Q: The target is a DUF1579 domain-containing protein from Alphaproteobacteria, with this sequence: MKSADLSGRWTGVYFYPVDAEFNPFDDLPPTPFEAQLHDAGGDVTGSTLEPDALGPAGAPPIPARLEGHHFDGQLVFTKFPNGGGQTHTIDYVGAISADGNSISGRWVIHGDWSGPVQTQRNLAPAVTALDVAATA

The starting design is a 65-residue minibinder: LSARQLQLLPLFAQVALEYEEYYNETGAARNRRRGPREGDAEEDARRLSDNMSRFLELVVTWFFQ

This is the structural model for those sequences.
């Protein structure tokens, strides 16, 4: 089966389940993020950027790098955060939709916990901010 | 609203609905893990509302100015 090309910009949200050790009070909000993916024949690299939702007001956003691959409609990658005091990686496993424009899956911290992720491709813009910069 | 912002609204609406369903589906597991809690249904609704408000604040700040 031919794989979809995942290159492009994506926007997603992930959730935190209730967990006796990591979220006992169920008070961690869903967190939005953006991703830029580069897909070379199923080898996926890229970056993500998300707000530091658990940090103090005005905390800088948390960038991350990712590496992975997809096959048979499944995307698997590892995210390497660079900020927010994080000291470990997060794995992601997701199912790519038939039209290749959404990915539904789970984040996983092995040995600890996992939760849902929903991601959707940013479709081609009809109007761009580049028009403002280019006409200056 | 920019064209990019308009494209994101359906995603965030979908996520809000999915989170509410996810939250409701896990309610029995929360009750078993935590044991009996006074006013659990009202407290669960408050926590869902608080988490959703915080999510929307992040979305507005991050994507909508």
């Amino acid at each position: 089966m031919k794989s979809a090309d995942l290159s492009g910009r994506w926007t997603g949200v992930y959730f935190y389940p209730v967990d006796a050790e990591f979220n006992p009070f169920d008070d961690l909000p869903p967190t939005p993020f953006e991703a830029q993916l580069h897909d070379a024949g199923g080898d996926v690299t890229g970056s993500t950027l998300e707000p530091d939702a658990l940090g103090p007001a005005g905390a800088p956003p948390i960038p991350a790098r990712l590496e992975g691959h997809h096959f048979d409609g499944q995307l698997v990658f590892t995210k390497f955060p660079n900020g927010g005091g994080q000291t470990h990686t997060i794995d992601y496993v997701g199912a790519i939709s038939a039209d290749g424009n959404s990915i539904s899956g789970r984040w996983v911290i092995h040995g600890d916990w996992s939760g849902p992720v929903q991601t959707q491709r940013n479709l081609a813009p009809a109007v761009t901010a580049l028009d403002v910069a280019a006409t200056a | 609203l920019s064209a990019r912002q308009l494209q994101l609204l359906p995603l965030f609406a979908q996520v809000a609905l999915e989170y509410e369903e996810y939250y409701n589906e896990t309610g029995a597991a929360r009750n078993r893990r935590r044991g009996p809690r006074e006013g659990d249904a009202e407290e669960d609704a408050r926590r869902l509302s608080d988490n959703m408000s915080r999510f929307l604040e992040l979305v507005v700040t991050w994507f909508f100015q």

What does the site look like?

A: Two binder helices lie across target strands bearing T11, V13, F15 and P32, and reach neighbouring loops, including one with the acidic pair D26 and D27. Every structure and outcome here is a computed prediction, with nothing measured in a laboratory. Each round makes replacements in the template, the best binder so far.

Q: What do F12M and R47L do to the starting design?

A: Predicted affinity falls. In the template, F12 on the first helix rests against target T11 and V13, while R47 on the second hydrogen-bonds to the backbone of target F25. The variant cannot be placed reliably, and either replacement could be responsible.

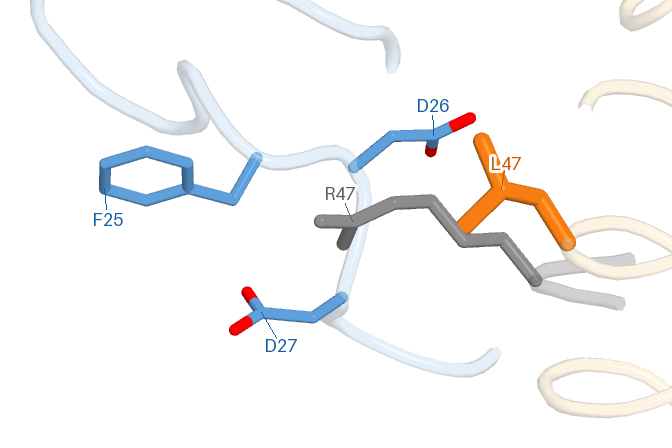
R47L beside target F25, D26 and D27, with the old side chain gray, the new one orange and target residues blue. Dashes in these pictures mark polar contacts in a single prediction; a bond that most other predictions lack is treated as absent in the text.

Q: How about Y22M with Y23H, on the first helix?

A: The pair is predicted to be tolerated, scoring about level, so the template stays. M22 keeps the tyrosine's contacts with target P17 and P116 and adds target F15, while H23 still hydrogen-bonds to target D26. Both seem able to cover the old roles.

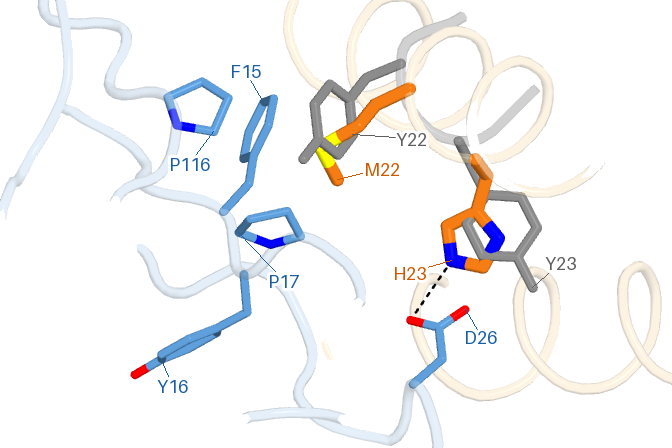
Y22M and Y23H near target F15, P17, D26 and P116.

Q: And Y22F with N51R?

A: That scores below the template, with no dependable pose. Binder N51 hydrogen-bonds to the backbone of target D26 and nestles against target D27 and P29. A long arginine may fit poorly there, though this round cannot separate its effect from Y22F.

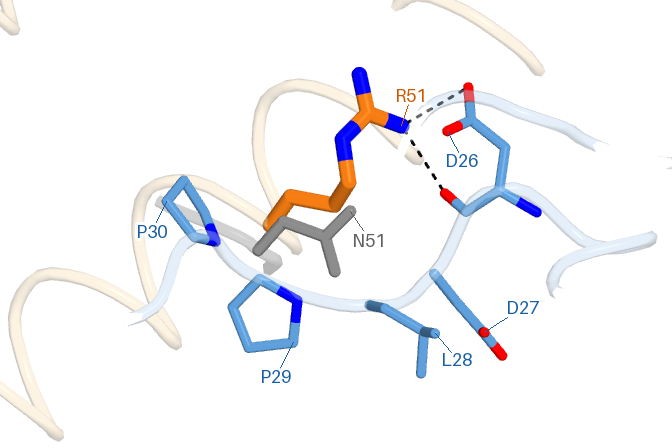
N51R along the target loop from D26 to P30.

Q: What happens with L58E?

A: The predicted loss is large. L58, on the second helix, sits among target P32, P51 and A53. The variant's placement is uncertain, but burying a charge against these nonpolar side chains is probably costly.

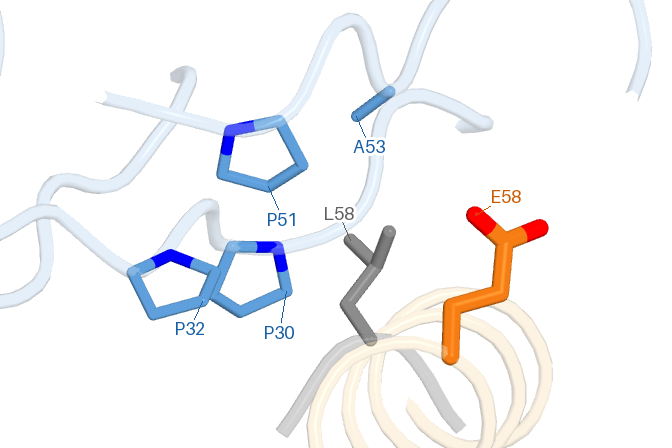
L58E laid onto the template's pose, near target P32, P51 and A53.

Q: What about N51D with L58M?

A: Predicted affinity drops sharply, and no clear binding mode emerges. Aspartate would bring negative charge to target D26 and D27, while methionine would put a more flexible chain in leucine's nonpolar patch. Either or both may hurt.

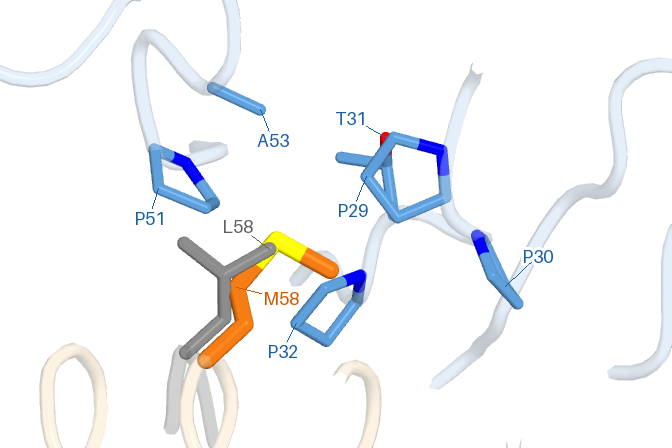
L58M with target P32, P51 and A53.

Q: How does R54E fare?

A: It is predicted to be damaging. R54, on the second helix, donates a hydrogen bond to the backbone of target D27 and lies against target P29. Glutamate cannot donate that bond and may be repelled by the acidic loop, although its own position is unresolved.

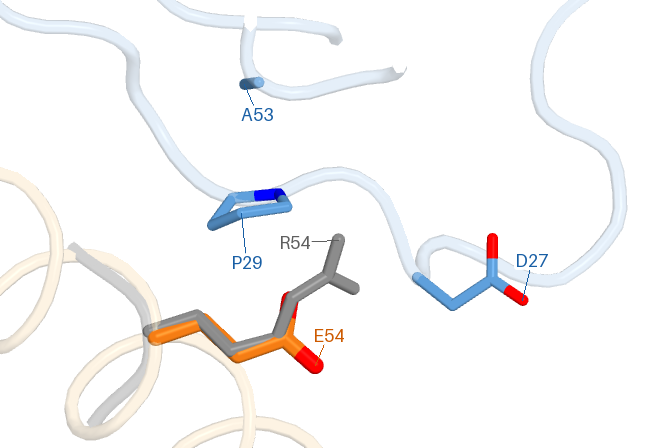
R54E near target D27, P29 and A53.

Q: And R4W with F63A, at opposite ends of the binder?

A: The modelled interface deteriorates, leaving the pose in doubt. Replacing R4 removes a positive charge near target R9, but alanine cannot span target T11, P32 and E34 as F63 does. Lost packing or the bulky tryptophan could outweigh any relief from repulsion.

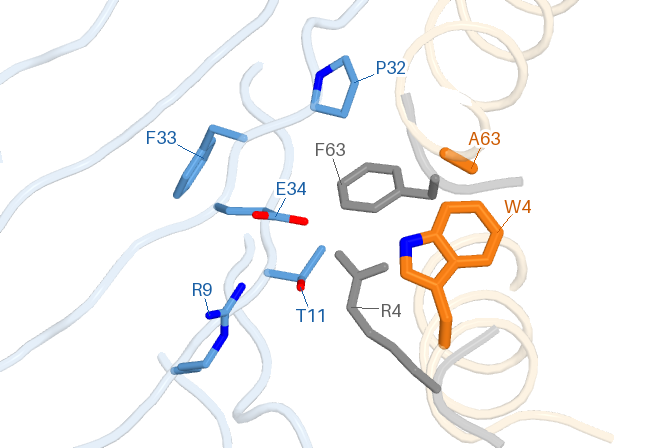
F63A and R4W with target R9, T11, P32 and E34.

Q: What comes of Y19F with R30L?

A: A predicted loss, without a trustworthy pose. On the first helix, Y19 touches target F15 and P30, and R30 forms a salt bridge with target D26. Leucine cannot keep that bridge, a plausible cause, though the missing tyrosine hydroxyl may also matter.

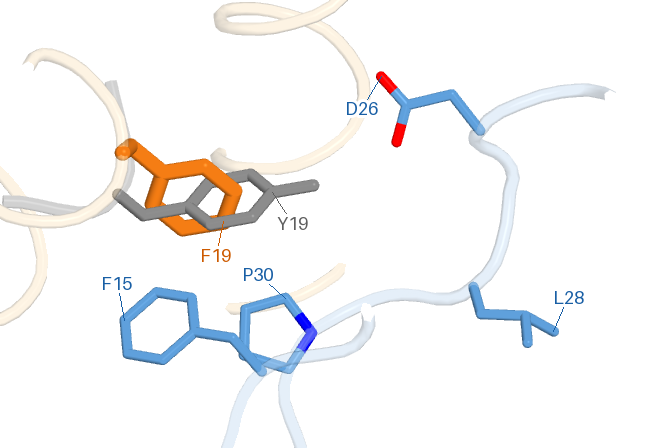
Y19F among target F15, D26, L28 and P30.

Q: How about Q7T with F55N?

A: Predicted affinity falls. Binder Q7 meets target L123, while F55 covers target V13, P30 and P32. A small, polar asparagine seems a poor match for that hydrophobic surface, but the new contacts are uncertain and Q7T may contribute.

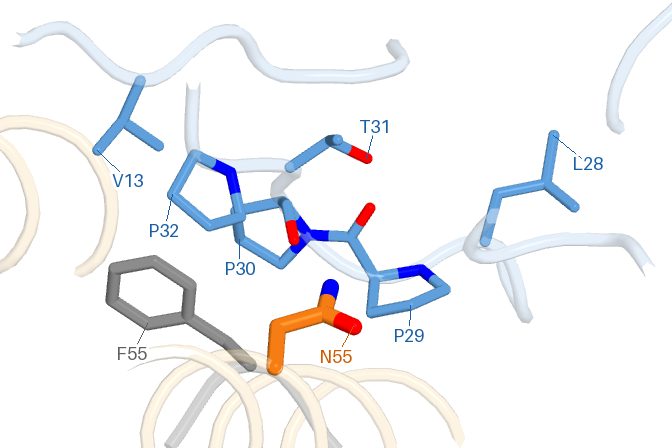
F55N laid onto the template's pose, by target V13, P30 and P32.

Q: What does V59W do?

A: It scores below the template. V59 rests on target P32, which binder F55, L58 and F63 also surround. Tryptophan may be too large for this shared space, though there is no reliable pose to confirm crowding.

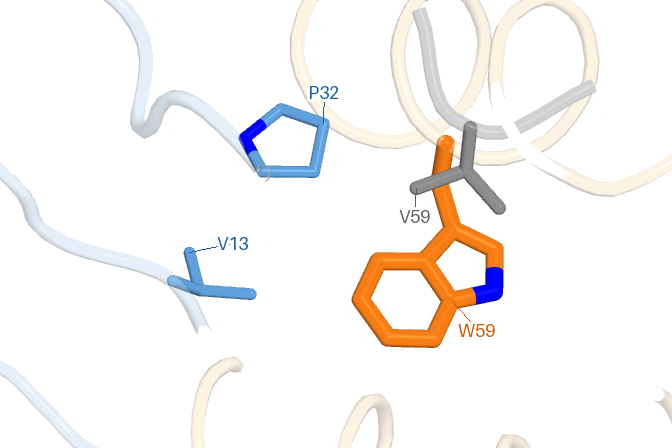
V59W beside target V13 and P32.

Q: And T26Q, on the first helix?

A: Predicted affinity rises, and this becomes the template. T26 has no consistent contact, whereas the longer glutamine just grazes target V18. Elsewhere, binder L11 gains target G12, V13 and Q118, while binder F12, V15 and Y22 give up some packing. The benefit may come from the helix settling differently, since so light a touch explains little.

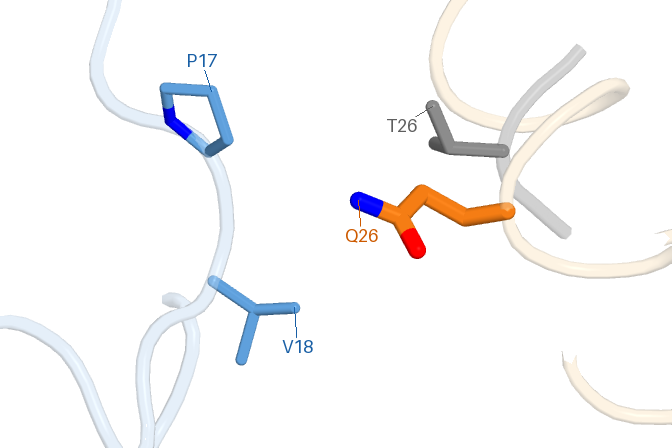
T26Q near target P17 and V18.

Q: What about Q14H with Y19T?

A: The modelled interface deteriorates badly, with no settled placement. Binder Q14 hydrogen-bonds to target Q118, which histidine might not reproduce, and threonine lacks the ring that Y19 sets against target F15 and P30. Their separate costs are unknown.

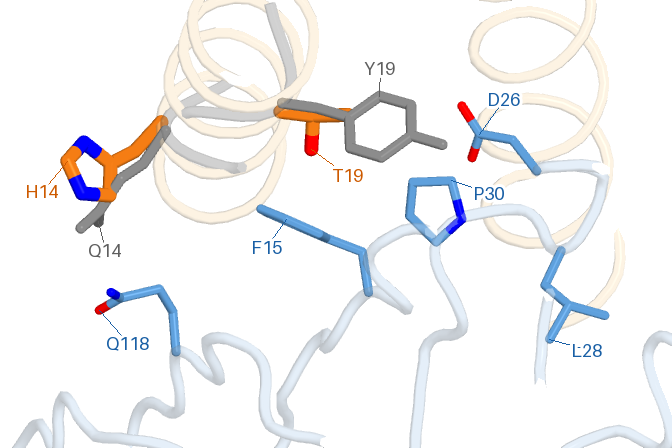
Y19T and Q14H laid onto the template's pose, with target F15, P30 and Q118.

Q: How does L11F fare?

A: It is predicted to be advantageous and is carried forward. From the first helix, phenylalanine keeps leucine's contacts with target T11, G12, V13 and Q120, and trades target Q118 for T119. A flat ring probably suits the strand surface left open by the glycine. Binder F12, V15 and Y22 regain their earlier packing, although binder V15 and E18 lose touch with target Q118.

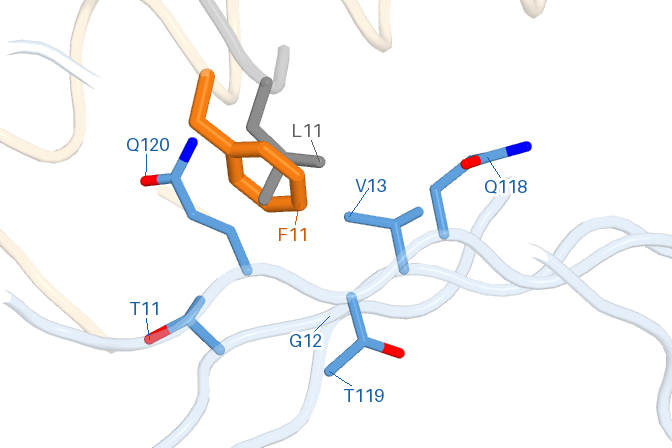
L11F over target T11, G12, V13 and Q118 to Q120.

Q: And F11S at the same position?

A: That brings a predicted loss, so F11 stays. Serine only brushes target Q120, giving up the ring's broad contact. The order of phenylalanine, then leucine, and serine's poor showing suggest that this spot rewards nonpolar coverage.

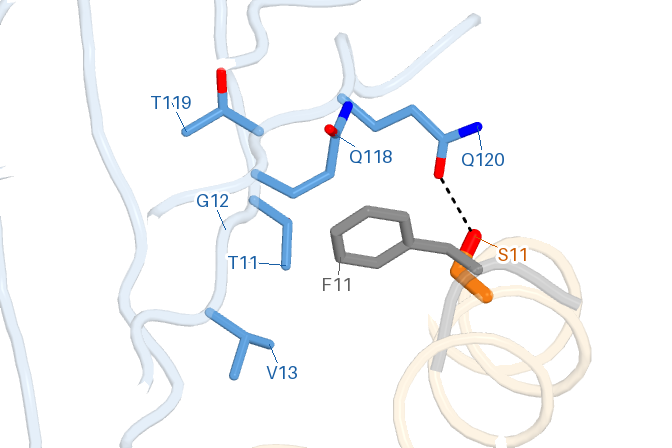
F11S with target T11, G12, V13 and Q120.

Q: What happens with R4L and W62V?

A: The pair scores far below the template and cannot be positioned with confidence. In this template R4, though still near target R9, forms a salt bridge with target E34. W62, late in the second helix, lies against target L49, E50, P51 and P61. Leucine forfeits the bridge and valine offers less surface, so either could contribute.

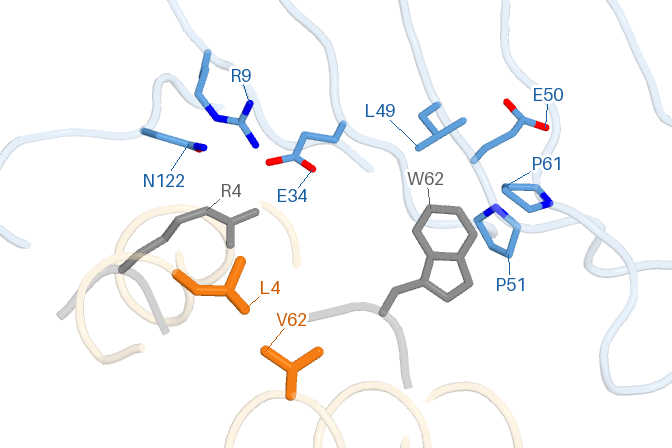
W62V and R4L laid onto the template's pose, near target R9, E34, L49, P51 and P61.

Q: What about D50R with W62S?

A: This is a predicted gain, and both join the template. Neither D50 nor R50, on the second helix, holds a steady contact, and S62 only skims target P51. Meanwhile binder F12 gains target P32 and binder F63 gains target F33, as binder Q26 and R47 lose some packing. The contacts do not clearly explain the gain, and neither replacement can take sole credit. Tryptophan is evidently dispensable here, so its absence alone is unlikely to explain the previous round.

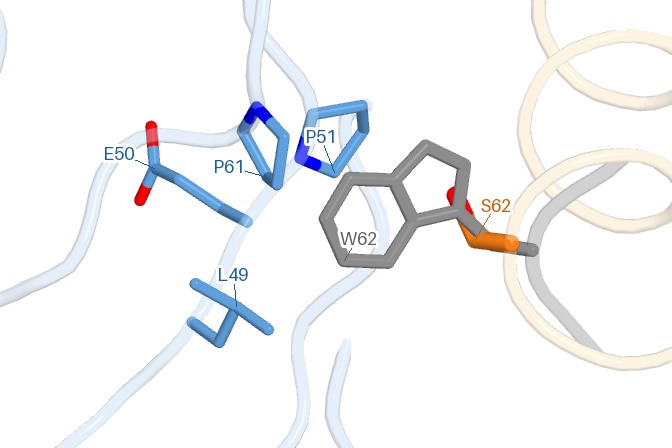
W62S beside target L49, E50, P51 and P61.

Q: And R30H with N51I?

A: Predicted affinity falls steeply, and the binder shifts. H30 has no lasting contact, losing arginine's salt bridge with target D26. I51 cannot make asparagine's hydrogen bond to that residue's backbone and meets target P32 instead. Binder R47 also loses its bond to target F25, and binder Q7 leaves target N122 and L123. Removing both links to the acidic loop may be what lets the binder slide.

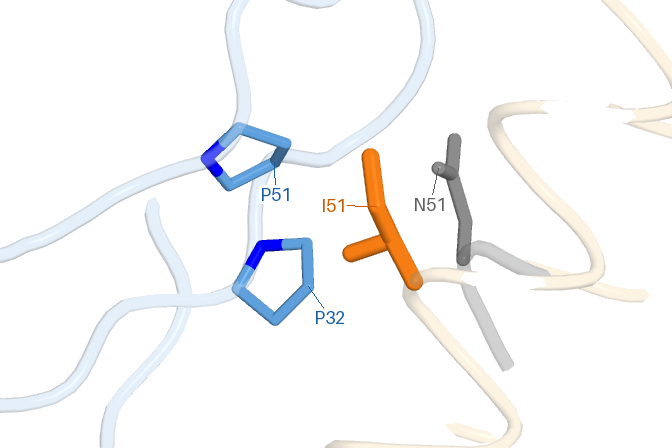
N51I near target P32 and P51, with the old binder laid onto the new pose.

Q: Which design comes out best overall?

A: The one carrying T26Q, L11F, D50R and W62S, which scores far above the start and has a confidently predicted interface: LSARQLQLLPFFAQVALEYEEYYNEQGAARNRRRGPREGDAEEDARRLSRNMSRFLELVVTSFFQ

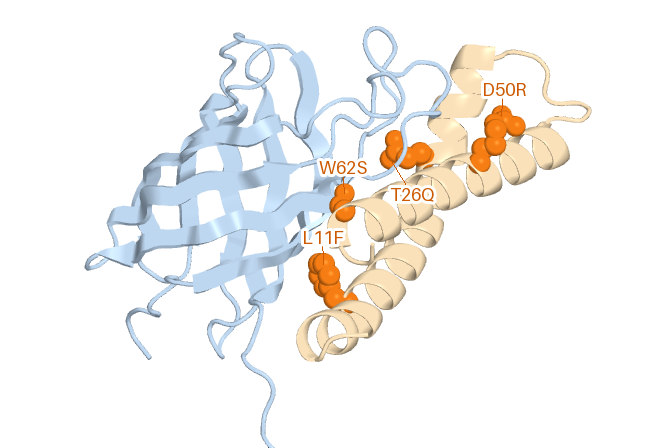
The whole final complex, with the target pale blue, the binder pale orange and side chains that differ from the start as orange spheres.

Q: So what does this target want from a binder?

A: The predictions favor a nonpolar core over the target strands, with an aromatic ring at binder position 11 and leucine at 58. Binder F12, V15, Y19, F55, V59 and F63 complete that surface, although most are supported only by contacts or paired replacements.

At the acidic target loop, they favor hydrogen-bond donors and positive charge: binder R30 pairs with target D26, while binder R47, N51 and R54 bond to the loop's backbone. Glutamine is preferred over threonine at binder position 26, and in the final model it hydrogen-bonds to the backbone of target V18.

Binder positions 22, 23, 50 and 62 allow some variation, depending on the accompanying replacement. The predictions argue against glutamate at binder position 54 or 58, a small polar residue at 11, tryptophan's bulk at 59, and giving up the loop contacts of R30 and N51 together.